The target is a eukaryotic E2 ubiquitin-conjugating enzyme.

Target sequence: MAASQASLLLQKQLKDLCKRPVDGFSAGLVDETNVFKWNVTIMGPPDTLYDGGFFNASMSFPSNYPQSPPTVKFTSEMWHPNVYEDGTVCISILHPPGEDPNGYEHASERWSPVHTVESIVLSIISMLSSPNDESPANVDAAKEWRETRDEFRRKVRRCVRRSQEML

Starting minibinder: EEVLTPAQAEERFRRMMRRIARRFDYEDADLDEVEGLVDELERFAARYLTSPFLLRLARIVIRHMRRKIRERRRARQ

Here is the predicted structure of the unmutated complex.
């Protein structure tokens, strides 16, 4: 049976990451027979509230990858404006192309077939460094980020400790 | 020489990581002791881990901890 385009591309990306590791995360398959489901451990970026954390996430790829983005979901507890309470990551590059109220900039920042596992995870690391509270997935976390930063910090530091305990 | 299944090696590796994190969490942590635990983790990973994912995870944990130890040593000077 011939492998699909999506499967071949994902196998190449896995091989590339094994040959040339990227600092800040480790990625692999949940099940070696299924290239469409990955696990990732993301190190909390240094000099952020997430520093010291080792956060687990899953990536689920659609059969028409790279035309459609994967879904990325933290399986470790995460408190962040751009992460739903169920762990689902909500950033622009994971949103399918479509109409954008601002038009010109959001179109360039939405999903594009050129994104890879590496570029997606690096974007998530960037998200951890720079929360975007303008269109939050977690309204309570966004409010704390804006208005009660100490409370936000306390909840994030609890997530960090739990990620170390669950590691 | 101990023989470990891949699952046993993974579990022990994760326990070693948790121990390092807990020992480093103390403000007055013995940094030579923590560094020794990181060195032990490195040797364990090289000898017993076969998963490319876990080997890469070991690399990022070890580099992270060595950086944090250096930072704290400088701060204590």
């Amino acid at each position: 049976m011939a492998a699909s385009q999506a499967s071949l591309l994902l196998q190449k990306q896995l091989k590339d990451l094994c040959k040339r590791p990227v600092d800040g995360f480790s990625a692999g398959l949940v099940d070696e027979t299924n290239v469409f489901k990955w696990n990732v451990t993301i190190m909390g970026p240094p000099d952020t509230l997430y520093d010291g954390g080792f956060f687990n996430a899953s990536m689920s790829f659609p059969s028409n990858y790279p035309q459609s983005p994967p879904t990325v979901k933290f399986t470790s507890e995460m408190w962040h404006p751009n992460v739903y309470e169920d762990g689902t990551v909500c950033i622009s590059i994971l949103h399918p192309p479509g109409e954008d109220p601002n038009g010109y900039e959001h179109a360039s920042e939405r999903w594009s077939p050129v994104h890879t596992v590496e570029s997606i995870v690096l974007s998530i690391i960037s998200m951890l460094s720079s929360p975007n509270d303008e269109s939050p997935a977690n309204v309570d976390a966004a409010k704390e980020w804006r208005e009660t930063r100490d409370e936000f910090r306390r909840k994030v530091r609890r997530c960090v400790r739990r990620s170390q305990e669950m590691l | 020489e101990e023989v470990l299944t891949p699952a046993q090696a993974e579990e022990r590796f994760r326990r070693m990581m948790r121990r390092i994190a807990r020992r480093f969490d103390y403000e007055d942590a013995d940094l030579d002791e923590v560094e020794g635990l990181v060195d032990e983790l490195e040797r364990f990973a090289a000898r017993y881990l076969t998963s490319p994912f876990l080997l890469r995870l070991a690399r990022i944990v070890i580099r992270h901890m060595r950086r944090k130890i250096r930072e704290r040593r400088r701060a204590r000077q």

All structures and binding effects described here are computed predictions, and none is an experimental measurement.

What happens when binder Arg18 changes to Lys and Ala21 to Ser? Arg18 rests against target Glu165 and hydrogen-bonds to the Leu167 backbone, while Ala21 grazes target Gln164. The pair is predicted to diminish binding sharply relative to the parent, the best design so far. Lys18 loses the hydrogen bond and hardly reaches Glu165, while Ser21 still grazes Gln164. Losing arginine's longer reach is a plausible cause, though neither substitution is tested alone.

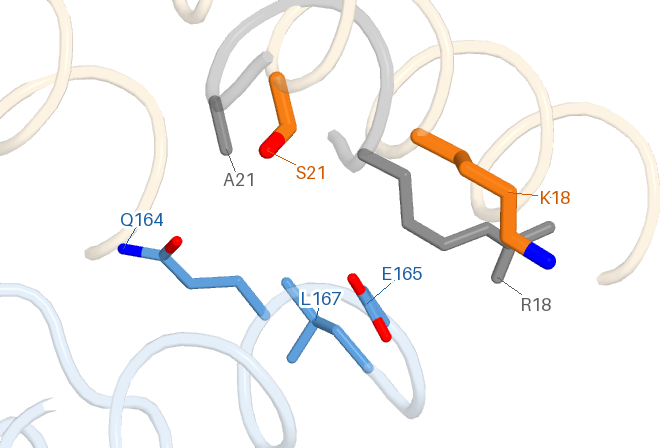
Binder Arg18 to Lys and Ala21 to Ser near target Gln164, Glu165 and Leu167, with old side chains gray, new ones orange and target residues blue. Only one of the repeated predictions is pictured each time, with dashes for its possible hydrogen bonds; the text counts only contacts that most of the models share.

How does Arg18 to Lys fare alongside Phe53 to Val? Binder Phe53, in the third helix, lies across target Ser26, Ala27 and Gly28, with a backbone hydrogen bond to Ser26. This round comes out far behind in the prediction, with no reliable binding pose. Valine may cover too little of that strand, but Lys18 could also be responsible.

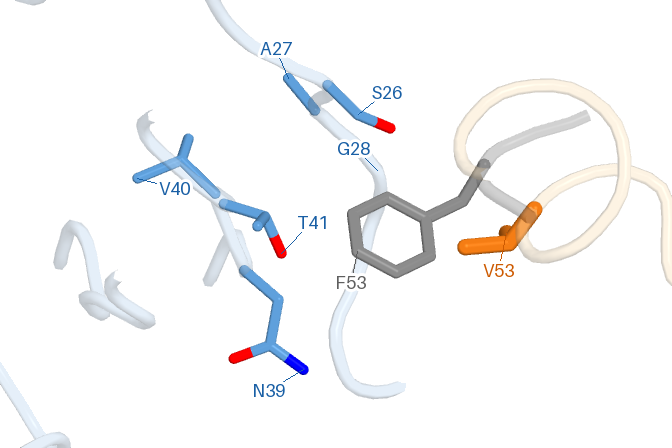
Binder Phe53 to Val near target Ser26, Ala27 and Gly28.

What follows from changing binder Leu57, which sits against target Thr41, to Met? The variant is predicted to bind much more weakly and cannot be placed with confidence. Both side chains are hydrophobic, so leucine's shape probably matters.

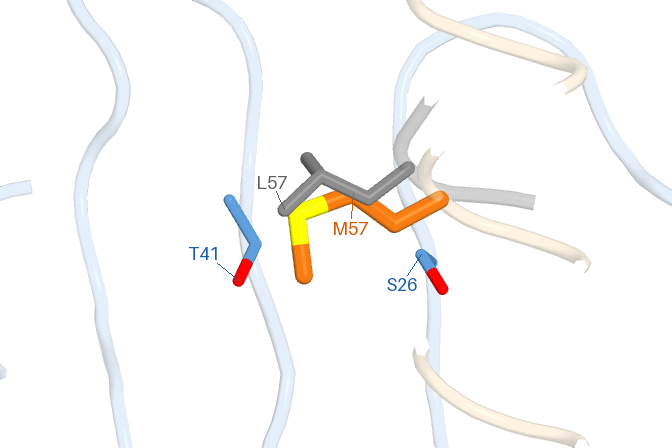
Binder Leu57 to Met beside target Ser26 and Thr41.

What if Phe53 to Val, over the target's Ser26 strand, comes with Lys68 to Asn? Binder Lys68 forms a salt bridge with target Asp51. The combination is predicted to be strongly deleterious, and the pose is uncertain. It removes both an aromatic surface and a charge, so their costs cannot be separated.

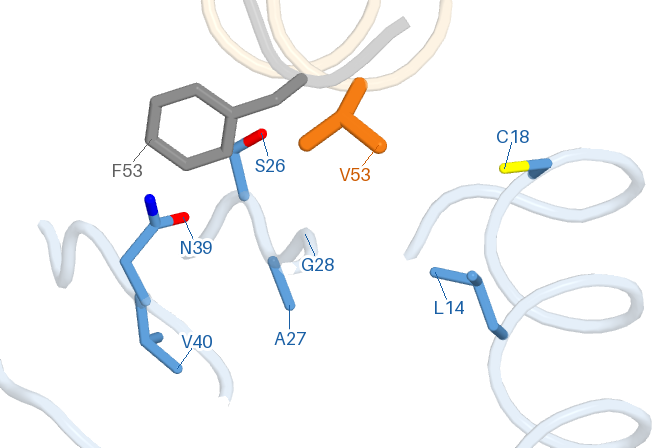
Binder Phe53 to Val, overlaid on the parent's pose, near target Ser26, Ala27 and Gly28.

Where do Arg18 to Tyr and Arg59 to Ala leave the binder? Arg18 holds target Glu165 and Leu167, and Arg59 pairs with target Asp23. The prediction puts this variant far behind. The pose shifts, Tyr18 leans on target Gln164 and Glu165 without the Leu167 hydrogen bond, and Ala59 makes no lasting contact. Losing two polar anchors may let the binder slide.

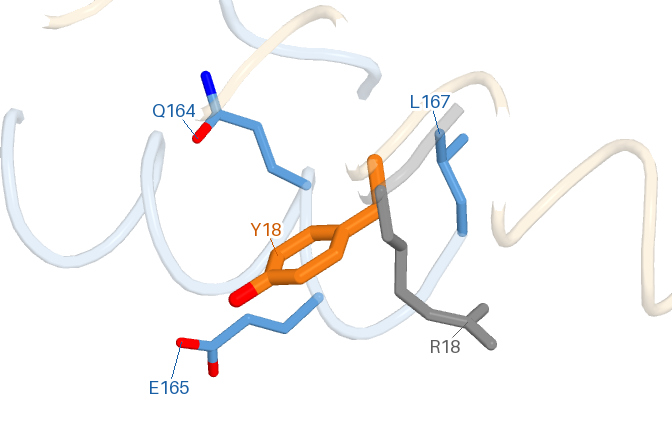
Binder Arg18 to Tyr near target Gln164, Glu165 and Leu167.

How does binder Leu57 to His play out against target Thr41? Much weaker binding is predicted, and no dependable pose emerges. A polar ring probably fits poorly where leucine provides nonpolar packing.

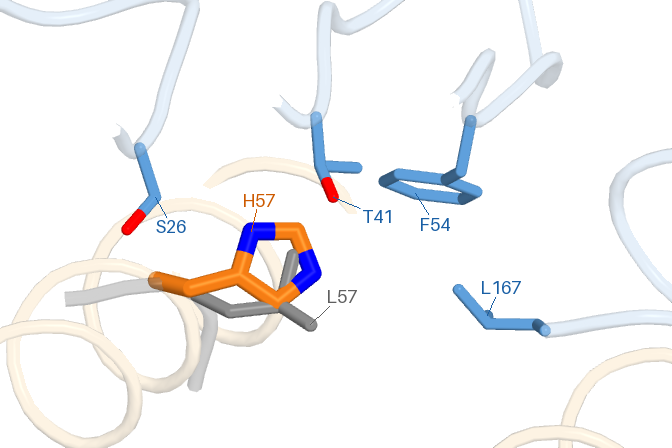
Binder Leu57 to His, overlaid on the parent's pose, near target Ser26, Thr41 and Phe54.

Binder Arg63 forms a salt bridge with target Asp23, so what does Arg63 to Ser do? The substitution is predicted to be neutral, and the parent stays. Ser63 has no steady partner, which suggests that the bridge contributes little, as is common for charge pairs exposed to water.

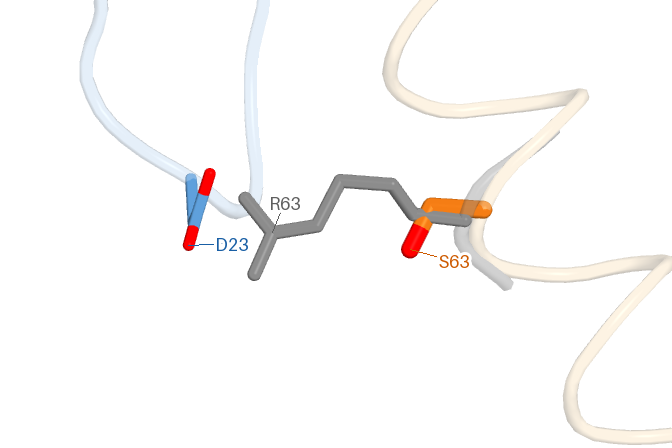
Binder Arg63 to Ser near target Asp23.

What is the effect of Arg56 to Tyr, where the binder meets target Pro21 and Ser26? It is predicted to diminish binding. Tyr56 keeps those neighbors, reaches target Leu17 and hydrogen-bonds to the Val22 and Phe25 backbones. Although other contacts also form, binder Phe53 loses its hydrogen bond to Ser26 and binder Val61 leaves target Phe54. The large ring may make its gains by nudging the helix out of place.

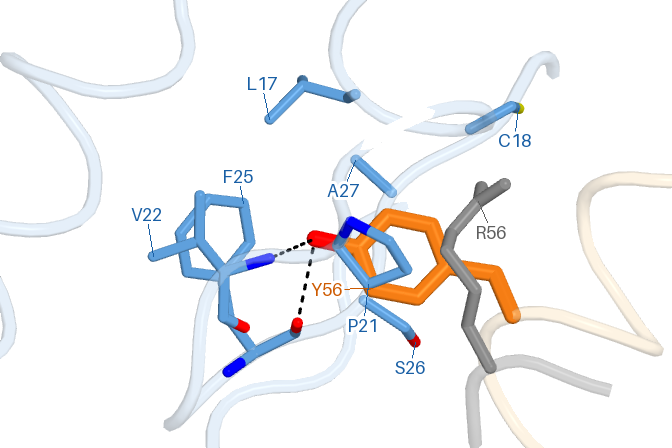
Binder Arg56 to Tyr among target Leu17, Pro21, Val22, Phe25 and Ser26.

What results from combining Met16 to Arg with Arg63 to Glu? Binder Met16 has no steady target contact, and Arg63 pairs with target Asp23. This round comes out ahead in the prediction, and both substitutions enter the parent. Arg16 makes no lasting contact either, and Glu63 puts a negative charge near the negative Asp23. The contacts do not explain the gain, and neither substitution can be credited alone.

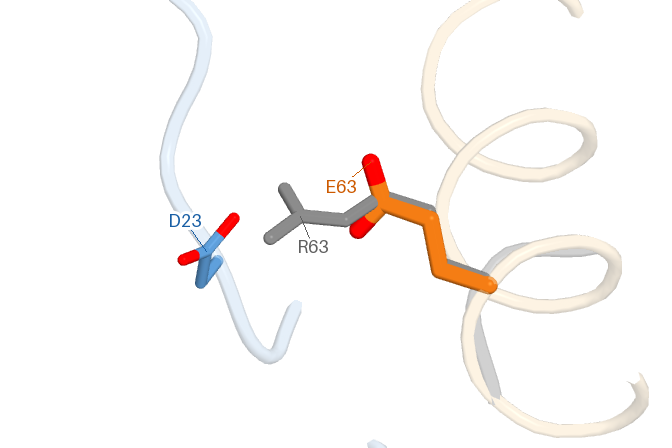
Binder Arg63 to Glu near target Asp23.

How does this parent respond to Arg14 to Tyr with Phe53 to Tyr? Binder Arg14 touches target Leu167, and Phe53 covers target Ser26 through Gly28. Predicted binding falls steeply, leaving no trustworthy pose. An added hydroxyl at position 53 could be costly to bury, although Tyr14 may share the blame.

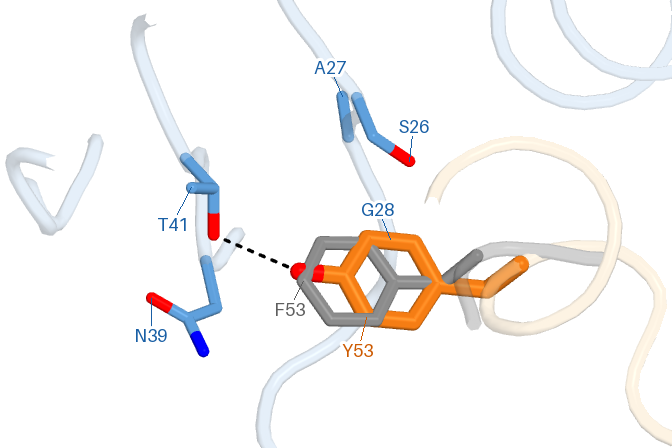
Binder Phe53 to Tyr near target Ser26, Gly28, Asn39 and Thr41.

What about Arg18 to Asn together with Arg67 to Lys? In this parent, Arg18 contacts target Glu165 and Leu167, including the latter's backbone, while Arg67 touches target Pro46 and pairs with Asp51. The variant is predicted to bind far more weakly. It adopts a different pose, with Asn18 brushing target residues such as Ile93 and His115, and Lys67 near the like-charged target Lys12. One or both arginines probably help hold the original pose.

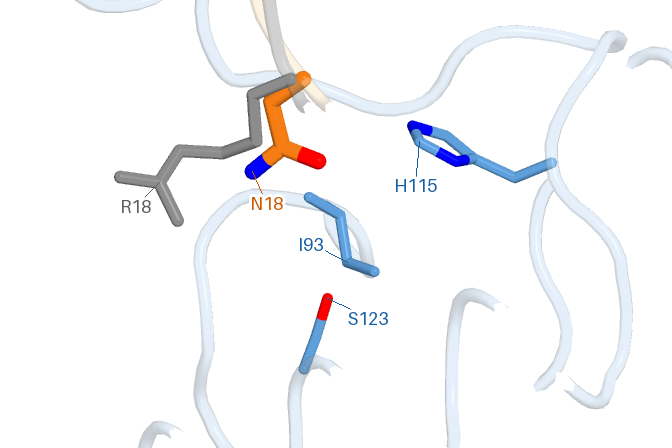
Binder Arg18 to Asn, with the parent overlaid on the new pose, near target Ile93, His115 and Ser123.

Binder Val61 rests on target Phe54, so how does Val61 to Thr turn out? It is predicted to be highly deleterious. Thr61 still meets Phe54, and binder Met17 now does too, but binder His64 loses that ring and Ile60 loses target Ser26. Since threonine is close to valine in size, a hydroxyl in a hydrophobic contact is the likely problem.

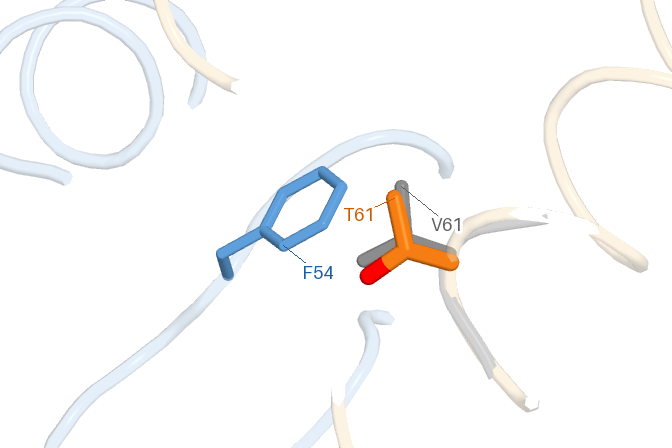
Binder Val61 to Thr beside target Phe54.

What does binder Leu57 to Ile do at the contact with target Thr41? The variant lands far behind in the prediction, without a well-defined pose. Isoleucine branches closer to the backbone, and together with the Met and His results, this suggests a site that needs leucine's particular shape.

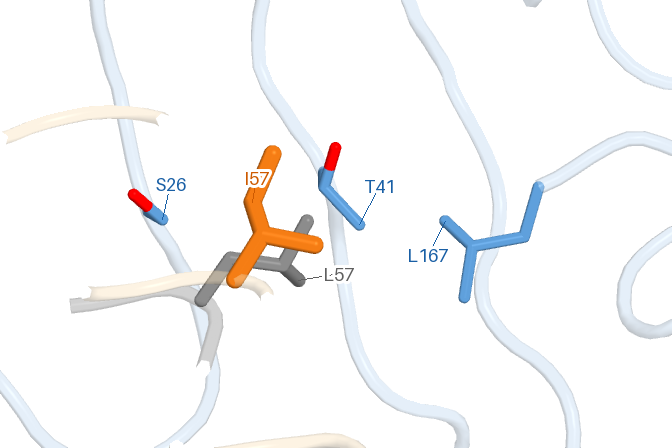
Binder Leu57 to Ile near target Ser26, Thr41 and Leu167.

In the current parent, Arg56 hydrogen-bonds to the backbone of target Ala27. What comes of Arg56 to His? The substitution is predicted to boost binding and is carried forward. His56 nestles against target Pro21 and Ser26 and hydrogen-bonds to the Val22 and Phe25 backbones. Tyrosine reaches the same backbones, so histidine's advantage may be its smaller ring, though the two are tested in different parents.

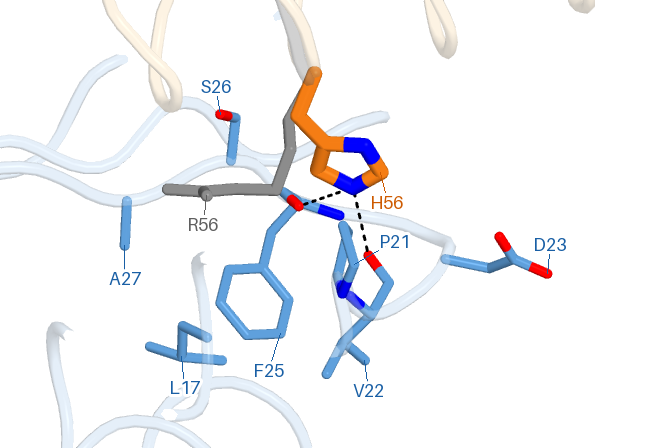
Binder Arg56 to His among target Pro21, Val22, Phe25 and Ser26.

How do Ile60 to Met and Val61 to Phe fare together? These binder residues touch target Phe25 and Phe54, respectively. The variant is predicted to bind more tightly and becomes the parent. Met60 spans target Gly24, Phe25 and Ser26, while Phe61 reaches both Phe54 and Leu167. Binder Phe53 gains target Thr41 and binder Leu57 gains Phe54, although the Arg59 bridge to target Asp23 is lost. Broader packing probably outweighs that loss, but each substitution's share is unknown.

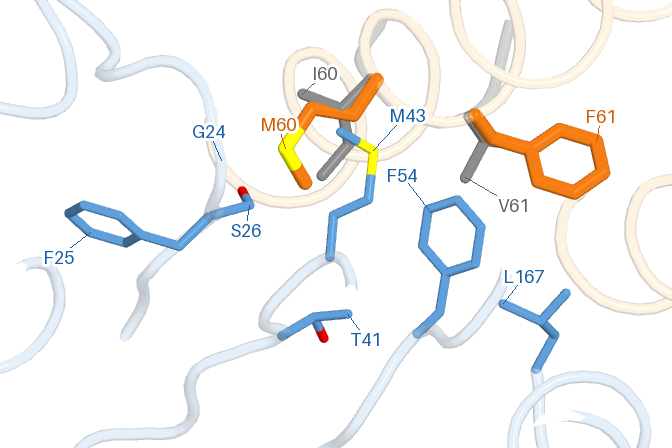
Binder Ile60 to Met and Val61 to Phe near target Gly24, Phe25, Ser26, Phe54 and Leu167.

With binder Met60 lying along target Gly24 through Ser26, what does Met60 to Leu change? The prediction is about even, so Met60 stays. Leu60 touches only Phe25, hinting that methionine's extra contacts are not essential.

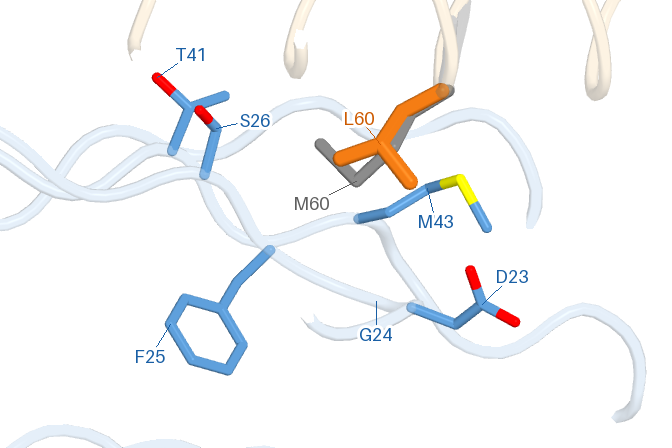
Binder Met60 to Leu near target Gly24, Phe25 and Ser26.

What happens with binder Lys68 to Arg, at the salt bridge to target Asp51? This round is predicted to be neutral, and the parent keeps Lys68. Arg68 gives up the bridge and sits near the positive target Arg157, so that pairing appears to matter little.

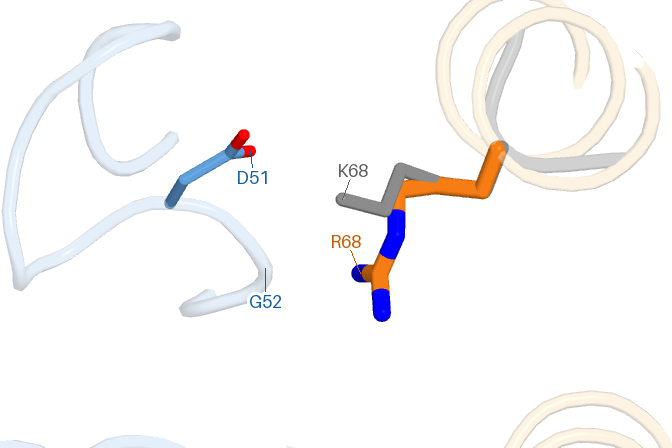
Binder Lys68 to Arg near target Asp51 and Gly52.

The best design carries Met16 to Arg, Arg56 to His, Ile60 to Met, Val61 to Phe and Arg63 to Glu. It comes out far ahead of the start in the prediction, with a confidently modelled interface.

Final sequence: EEVLTPAQAEERFRRRMRRIARRFDYEDADLDEVEGLVDELERFAARYLTSPFLLHLARMFIEHMRRKIRERRRARQ

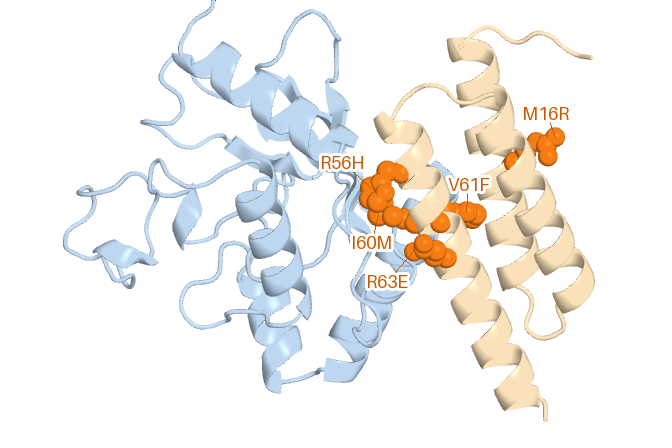
The final complex, with the target pale blue, the binder pale orange and side chains that differ from the start as orange spheres.

Against this target, the predictions favor a helix that lays hydrophobic side chains over target Phe25 through Gly28, Thr41 and Phe54. On the binder, that means Phe53, specifically leucine at 57, and Met or Leu at 60 alongside Phe61. A compact hydrogen-bonding ring, His56, suits the target backbone at Val22 and Phe25. From the first helix, Arg18 holds the target's end at Glu165 and Leu167.

The predictions disfavor Met, His or Ile at binder position 57, polar Thr at 61 and bulky Tyr at 56. Every variant replacing Arg18 or Phe53 also falls far behind, though always with a second substitution present. Salt bridges from binder positions 59, 63 and 68 appear dispensable, so predicted binding seems to depend more on close-fitting side chains and hydrogen bonds to the target backbone than on matching those charges.